# Fitting a nanobody to a PqqD family protein

A histidine on a β-strand, offering both a polar ring and backbone hydrogen-bonding partners, marks this site on a PqqD family protein from Eubacteriales. Neighbouring helices supply hydrophobic and charged side chains.

Target sequence: MSDRNKKSGNYLDRIPVRAEHILWTVEESGLVTLDVENRGIFHRFAQRFFHKPKISHIHLDPMGSFVWCLIDGSRDILNLSASVKERFGEEASPLYERLSKYFQVLHSYGFISFR

Starting nanobody (VHH): QVQLVESGGGLAQAGGSLRLSCAASGRTLSNYGVAWFRQPPGKEREFVAAGLLSAGTTYYADSVKGRFTISRDNAKNTVYLQMNSLKPEDTAVYYCAANWLLFVDGEEAYDYWGQGTQVTVSS

All structures and outcomes here are computed from models of the interface, and none is measured. Numbering runs sequentially along each chain, without an antibody scheme. Every replacement is in the nanobody, and each round is compared with the baseline, the best design so far.

## Round 1

Q: What does p.Leu52Val + p.Asn99Lys + p.Gly106Asp do?

A: The combination is expected to hurt. In the baseline, CDR2 Leu52 rests on target Asp61 and Pro62, while CDR3 Asn99 and Gly106 graze target Lys101 and Tyr109, respectively. The variant cannot be placed reliably, so repulsion between the new lysine and target Lys101 is only a possible cause.

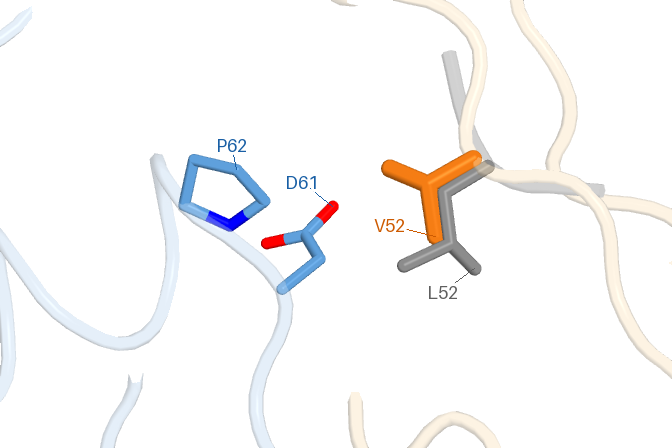
The p.Leu52Val variant is laid onto the earlier pose beside target Asp61 and Pro62, with the old side chain gray, the new one orange and target residues blue. Dashes in these pictures mark polar contacts in a single prediction; some don't hold up in repeat predictions, and the text doesn't count them.

## Round 2

Q: How does p.Trp100Lys + p.Asp105Tyr + p.Ala109Met fare?

A: Computed binding goes down. These CDR3 replacements remove Trp100, which covers target Pro94, Glu97 and Arg98; Asp105, which hydrogen-bonds to target His59; and Ala109, which brushes target Val105. No dependable pose emerges to show which matters.

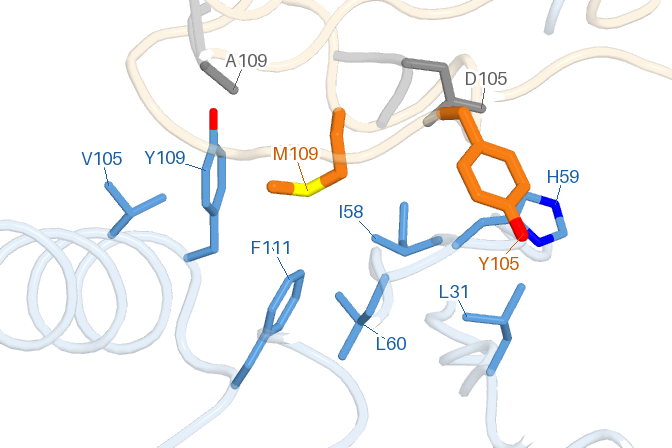
Replacements p.Asp105Tyr + p.Ala109Met are shown with target residues including His59, Val105 and Tyr109.

## Round 3

Q: What follows from p.Leu102Pro?

A: It is expected to reduce affinity. Nanobody Leu102 makes a backbone hydrogen bond with target Asp61 and nestles against target Met63, Gly64 and Tyr102. Proline restricts the backbone, but the variant's position is too uncertain for contacts to explain the result.

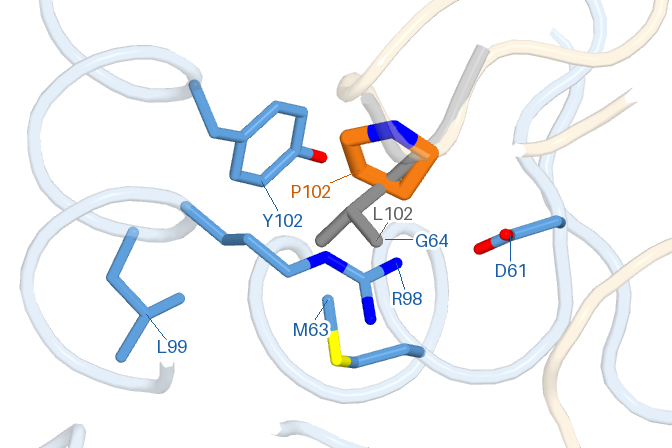
Replacement p.Leu102Pro appears with target Asp61, Met63, Gly64 and Tyr102.

## Round 4

Q: What is the effect of p.Asp105Leu?

A: The variant is expected to be a weaker binder. Nanobody Asp105 lies along target Ile58 and His59, hydrogen-bonding to the histidine's ring and backbone. Leucine is similar in size but cannot make those side-chain bonds, a plausible cause, although its pose is unresolved.

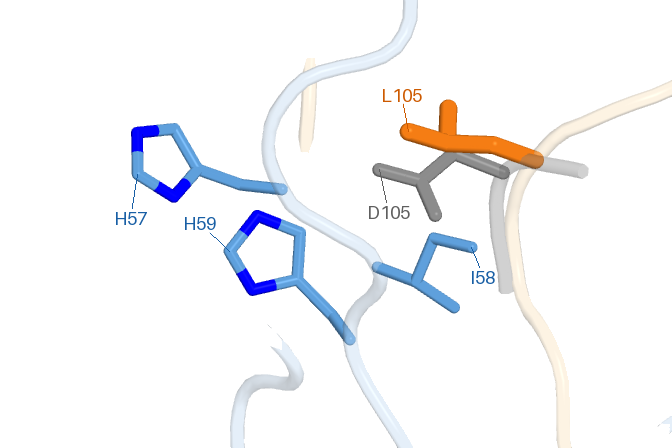
Replacement p.Asp105Leu is drawn beside target His57, Ile58 and His59.

## Round 5

Q: What happens with p.Tyr59His + p.Trp100Asn + p.Val104Asn?

A: Together they are expected to hurt. CDR2 Tyr59 leans on target His59, and CDR3 Val104 pairs with that residue's backbone while touching target Leu60. These two and Trp100 all become more polar, perhaps sacrificing hydrophobic contact, but no trustworthy pose confirms this.

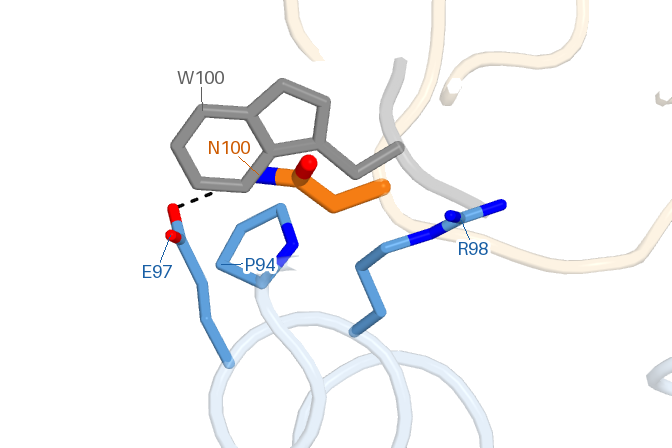
Replacement p.Trp100Asn is shown with target Pro94, Glu97 and Arg98.

## Round 6

Q: What does p.Asn99Thr + p.Leu102Pro + p.Gly106Ile do?

A: Computed binding goes up sharply, and this becomes the baseline. Nanobody Ile106 reaches target Ile58 and Tyr109, where glycine offered almost nothing. Pro102 keeps leucine's contacts, including the backbone bond to target Asp61, and Thr99 makes no consistent contact. The gain comes despite nanobody Phe103 leaving target Ile58 and nanobody Asp111 losing its salt bridge to target Lys101.

The added hydrophobic surface may contribute, but no replacement can be credited alone. Since the same proline is unfavorable by itself in round 3, its surroundings appear to matter.

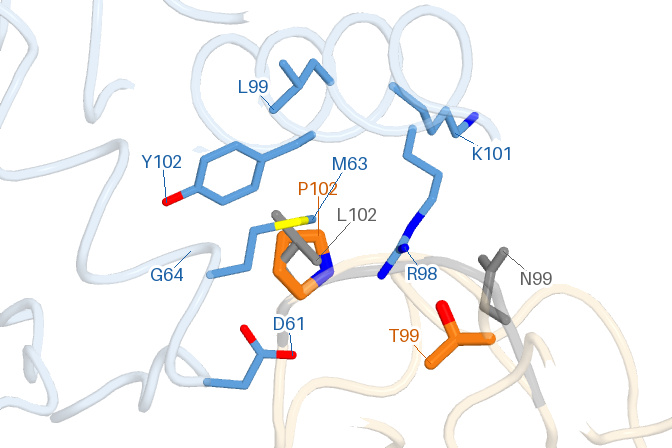
Replacements p.Leu102Pro + p.Asn99Thr appear with target Asp61, Met63, Gly64, Lys101 and Tyr102.

## Round 7

Q: How does p.Tyr59Asp fare?

A: It is expected to reduce affinity greatly. In this baseline, nanobody Tyr59 both rests against target His59 and hydrogen-bonds to it. The shorter aspartate hardly reaches the histidine, suggesting that polarity is of little use here without length and surface area.

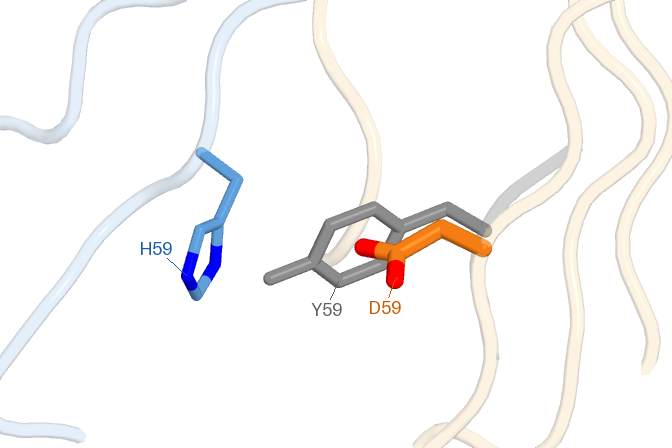
Replacement p.Tyr59Asp is drawn beside target His59.

## Round 8

Q: What follows from p.Tyr59Phe + p.Leu101Pro + p.Phe103Ser?

A: A weaker binder is expected, and the pose shifts. Nanobody Phe59 touches target Leu31 and His59 but lacks tyrosine's hydrogen bond. Pro101 trades leucine's side-chain contacts with target Arg98 and Lys101 for contact with Met63 and a backbone bond to Arg98.

Ser103 hydrogen-bonds to target Asp61, taking over the backbone pairing from nanobody Pro102, but abandons phenylalanine's place among target Leu60, Tyr102, Val105 and Leu106. Polar bonds may be poor compensation for vacating that hydrophobic pocket, though this round cannot isolate the cause.

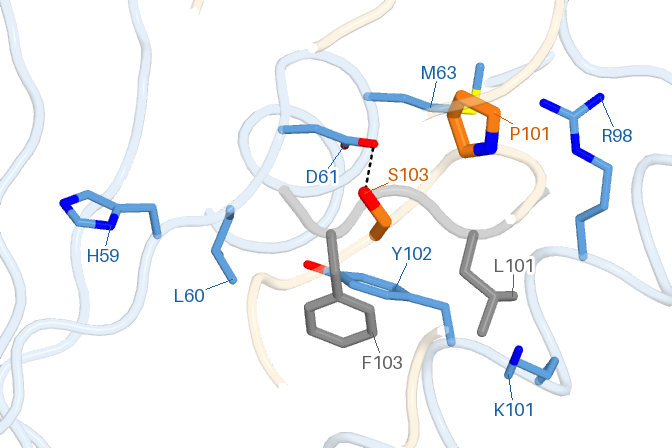
Replacements p.Phe103Ser + p.Leu101Pro are shown with target Leu60, Asp61, Met63, Arg98 and Tyr102.

## Round 9

Q: What is the effect of p.Tyr59Met + p.Val104Thr + p.Asp105Asn?

A: Computed binding goes down. Nanobody Met59 touches target His59 without hydrogen-bonding. Thr104 adds a bond to that histidine's backbone but loses valine's contact with target Leu60. Asn105 bonds to the backbone of target His57 and His59, giving up aspartate's bond to the His59 ring. The lost ring bonds and hydrophobic contact may outweigh the gains, which include nanobody Phe103 reaching target Ile58.

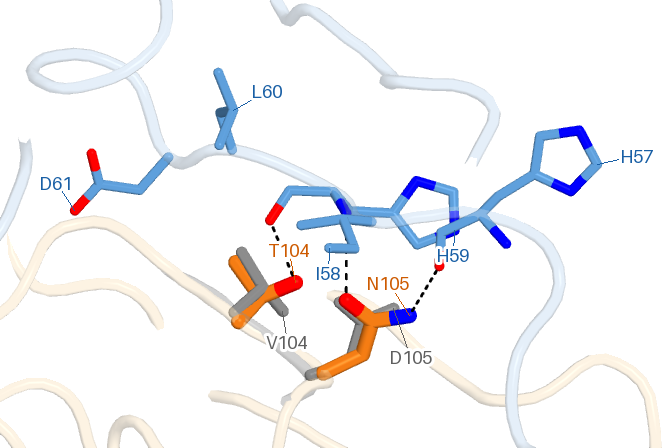
Replacements p.Val104Thr + p.Asp105Asn appear along target His57 through Asp61.

## Round 10

Q: What happens with p.Ser54Arg?

A: Computed binding is essentially unchanged, so the baseline stays. CDR2 Ser54 only skims target Pro62 and Glu91. Arginine settles against Pro62 but forms no salt bridge with Glu91, so its charge apparently goes unused.

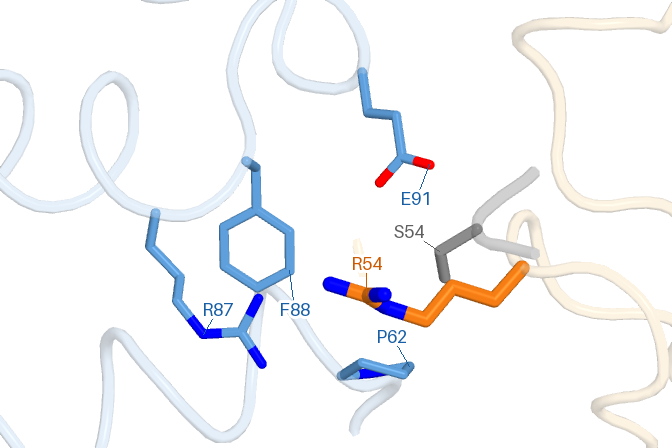
Replacement p.Ser54Arg is drawn with target Pro62, Arg87, Phe88 and Glu91.

## Round 11

Q: What does p.Ser54Ala + p.Tyr59Phe + p.Pro102Lys do?

A: The set is expected to hurt badly. Nanobody Ser54 has little contact to lose, but Phe59 lacks the hydroxyl that bonds to target His59. Lys102 puts a long, charged chain where proline meets target Met63, Gly64 and Tyr102. Either might be costly, but the model finds no convincing placement.

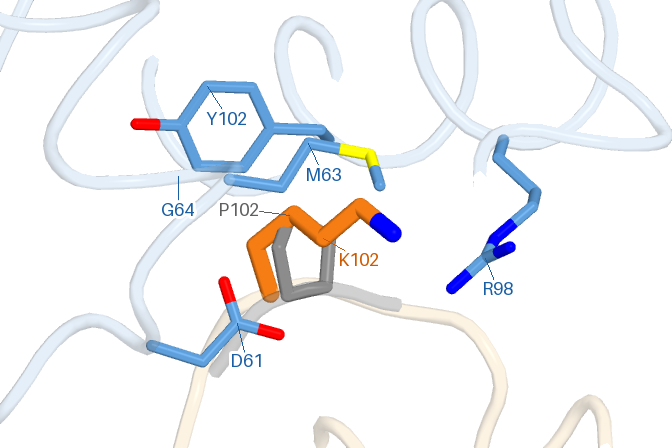
Replacement p.Pro102Lys is shown with target Asp61, Met63, Gly64 and Tyr102.

## Round 12

Q: How does p.Trp100Leu fare?

A: It is expected to enhance affinity and is carried forward. Nanobody Leu100 retains contact with target Pro94 and Arg98, including a backbone bond to the arginine, while losing Glu97. CDR1 Asn31 gains hydrogen bonds with target Arg98 and the Ser93 backbone. Nanobody Leu101 reaches target Tyr102, although Pro102 leaves target Met63. A smaller hydrophobic side chain may let the neighbouring loops settle closer.

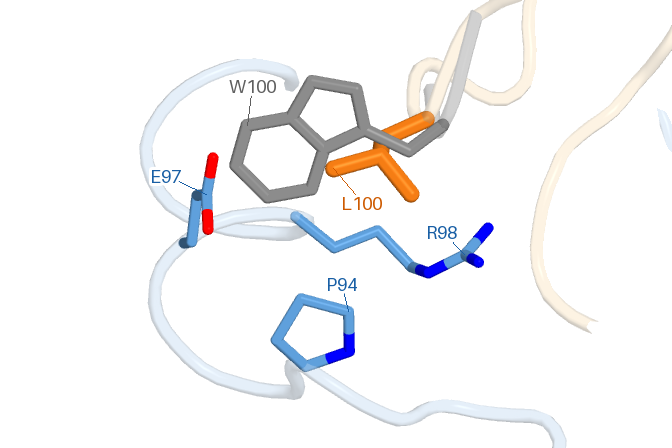
Replacement p.Trp100Leu appears beside target Pro94, Glu97 and Arg98.

## Round 13

Q: What follows from p.Asn31Leu + p.Phe103Leu + p.Asp105Tyr?

A: A much weaker binder is expected. The replacements remove the Asn31 side chain that bonds to target Ser93, the Phe103 ring in the hydrophobic pocket, and the Asp105 carboxylate at target His59. With no credible pose, their effects cannot be separated.

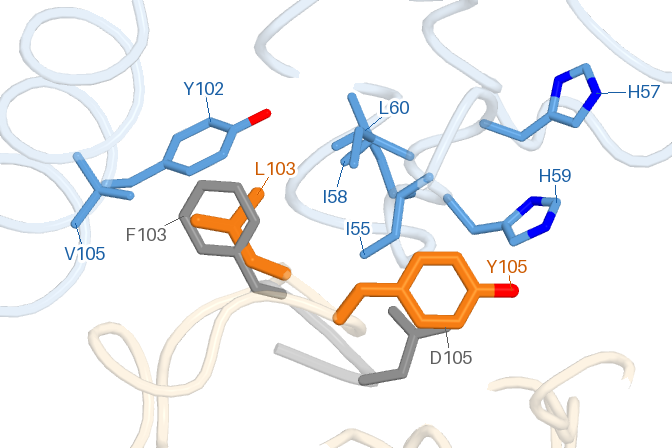
Replacements p.Phe103Leu + p.Asp105Tyr are drawn with target Ile58, His59, Leu60, Tyr102 and Val105.

## Round 14

Q: What is the effect of p.Val104Gly?

A: Computed binding goes down steeply. Nanobody Gly104 keeps the backbone bond to target His59 but loses valine's side-chain contacts with His59, Leu60 and Asp61. Nanobody Asn31 also releases target Ser93, and a new bond from nanobody Glu108 to target Tyr109 does not compensate. Valine probably both covers the target strand and holds the loop in an extended shape.

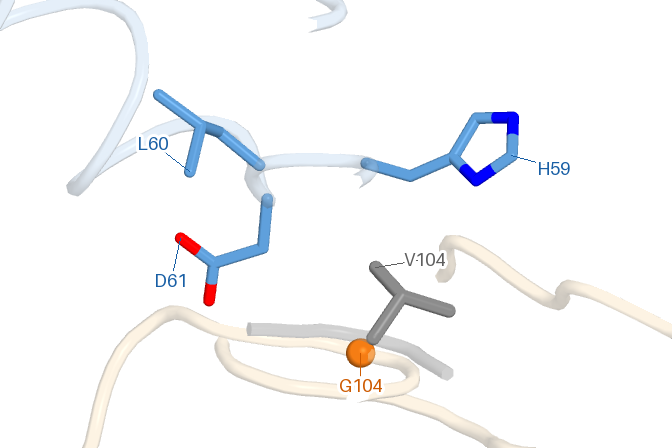
Replacement p.Val104Gly is shown beside target His59, Leu60 and Asp61.

## Round 15

Q: What happens with p.Ser54Tyr?

A: It is expected to help and joins the baseline. Where serine makes only glancing contact, nanobody Tyr54 lies against target Asp61, Pro62, Met63, Phe88 and Glu91 and hydrogen-bonds to Arg98. Nanobody Pro102 also regains target Met63. A broad ring with a polar tip seems to suit this mixed surface better than the arginine of round 10.

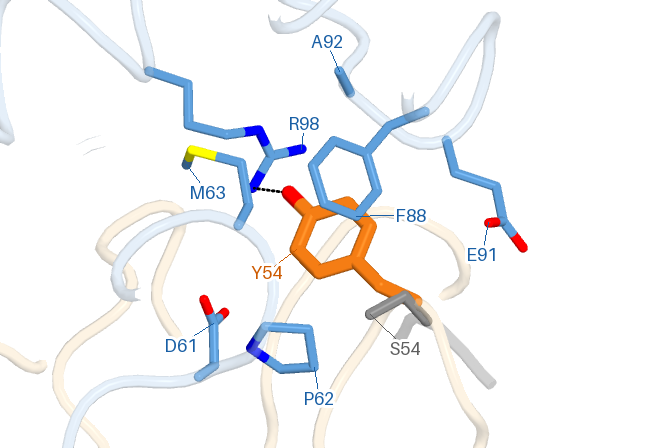
Replacement p.Ser54Tyr appears with target Pro62, Met63, Phe88, Glu91 and Arg98.

## Round 16

Q: What does p.Tyr54Leu + p.Val104Met + p.Asp105Ser do?

A: The combination is expected to reduce affinity substantially. Nanobody Leu54 keeps most of tyrosine's contacts but loses target Asp61 and the bond to Arg98. Met104 preserves valine's contacts, whereas Ser105 scarcely reaches target His59 and loses aspartate's bond. Nanobody Leu100 and Leu101 also lose touch with target Glu97 and Val105, respectively. The missing hydrogen bonds are likely contributors, though neither is tested alone here.

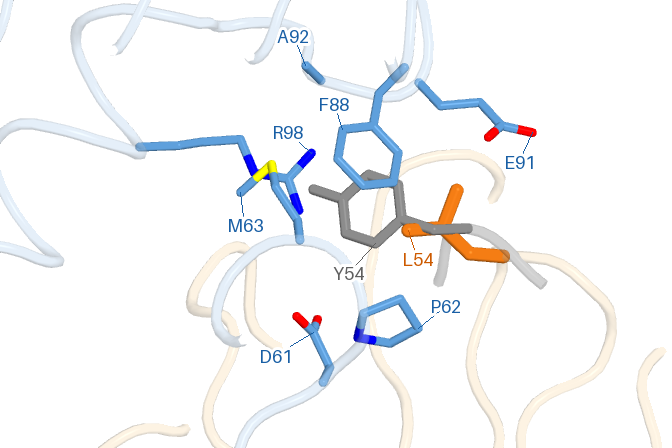
Replacement p.Tyr54Leu is drawn with target Asp61, Pro62, Met63, Phe88 and Arg98.

## The final design

The best design comes from round 15 and carries p.Ser54Tyr + p.Asn99Thr + p.Trp100Leu + p.Leu102Pro + p.Gly106Ile. It is expected to be a far stronger binder than the start, and its interface is modelled with confidence.

Final sequence: QVQLVESGGGLAQAGGSLRLSCAASGRTLSNYGVAWFRQPPGKEREFVAAGLLYAGTTYYADSVKGRFTISRDNAKNTVYLQMNSLKPEDTAVYYCAATLLPFVDIEEAYDYWGQGTQVTVSS

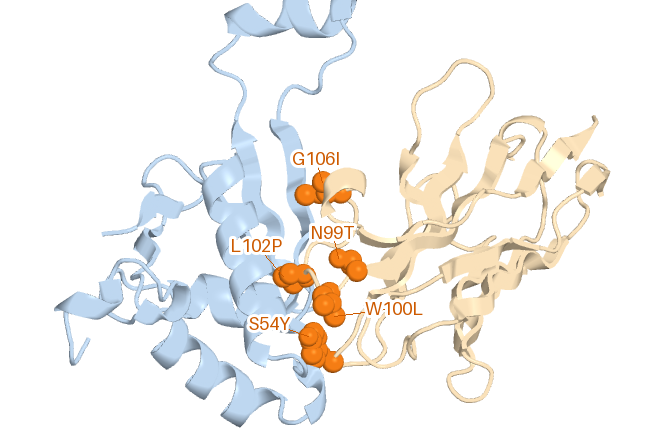
The final complex shows the target in pale blue, the nanobody in pale orange and side chains that differ from the start as orange spheres.

## What this target wants

The predictions favor a CDR3 that pairs with the target backbone at His59 and Asp61, through nanobody Val104 and Pro102. Position 104 needs a hydrophobic side chain as well, and the proline is favorable only alongside Thr99 and Ile106, the latter resting on target Ile58. Nanobody Phe103 fills the pocket of target Ile58, Leu60, Tyr102, Val105 and Leu106, with Leu101 beside it.

Around target His59, the models favor side chains that reach and hydrogen-bond to the ring: nanobody Tyr59 and Asp105. Near target Arg98, they prefer a moderately sized hydrophobe at nanobody position 100 and a hydroxyl-bearing aromatic at 54. Nanobody Asn31 adds hydrogen bonds there, and Asp111 forms a salt bridge with target Lys101.

The clearest things to avoid in the nanobody are aspartate at 59, glycine at 104 and leucine at 105. Replacing Phe103 also looks risky, although that evidence comes only from combined replacements.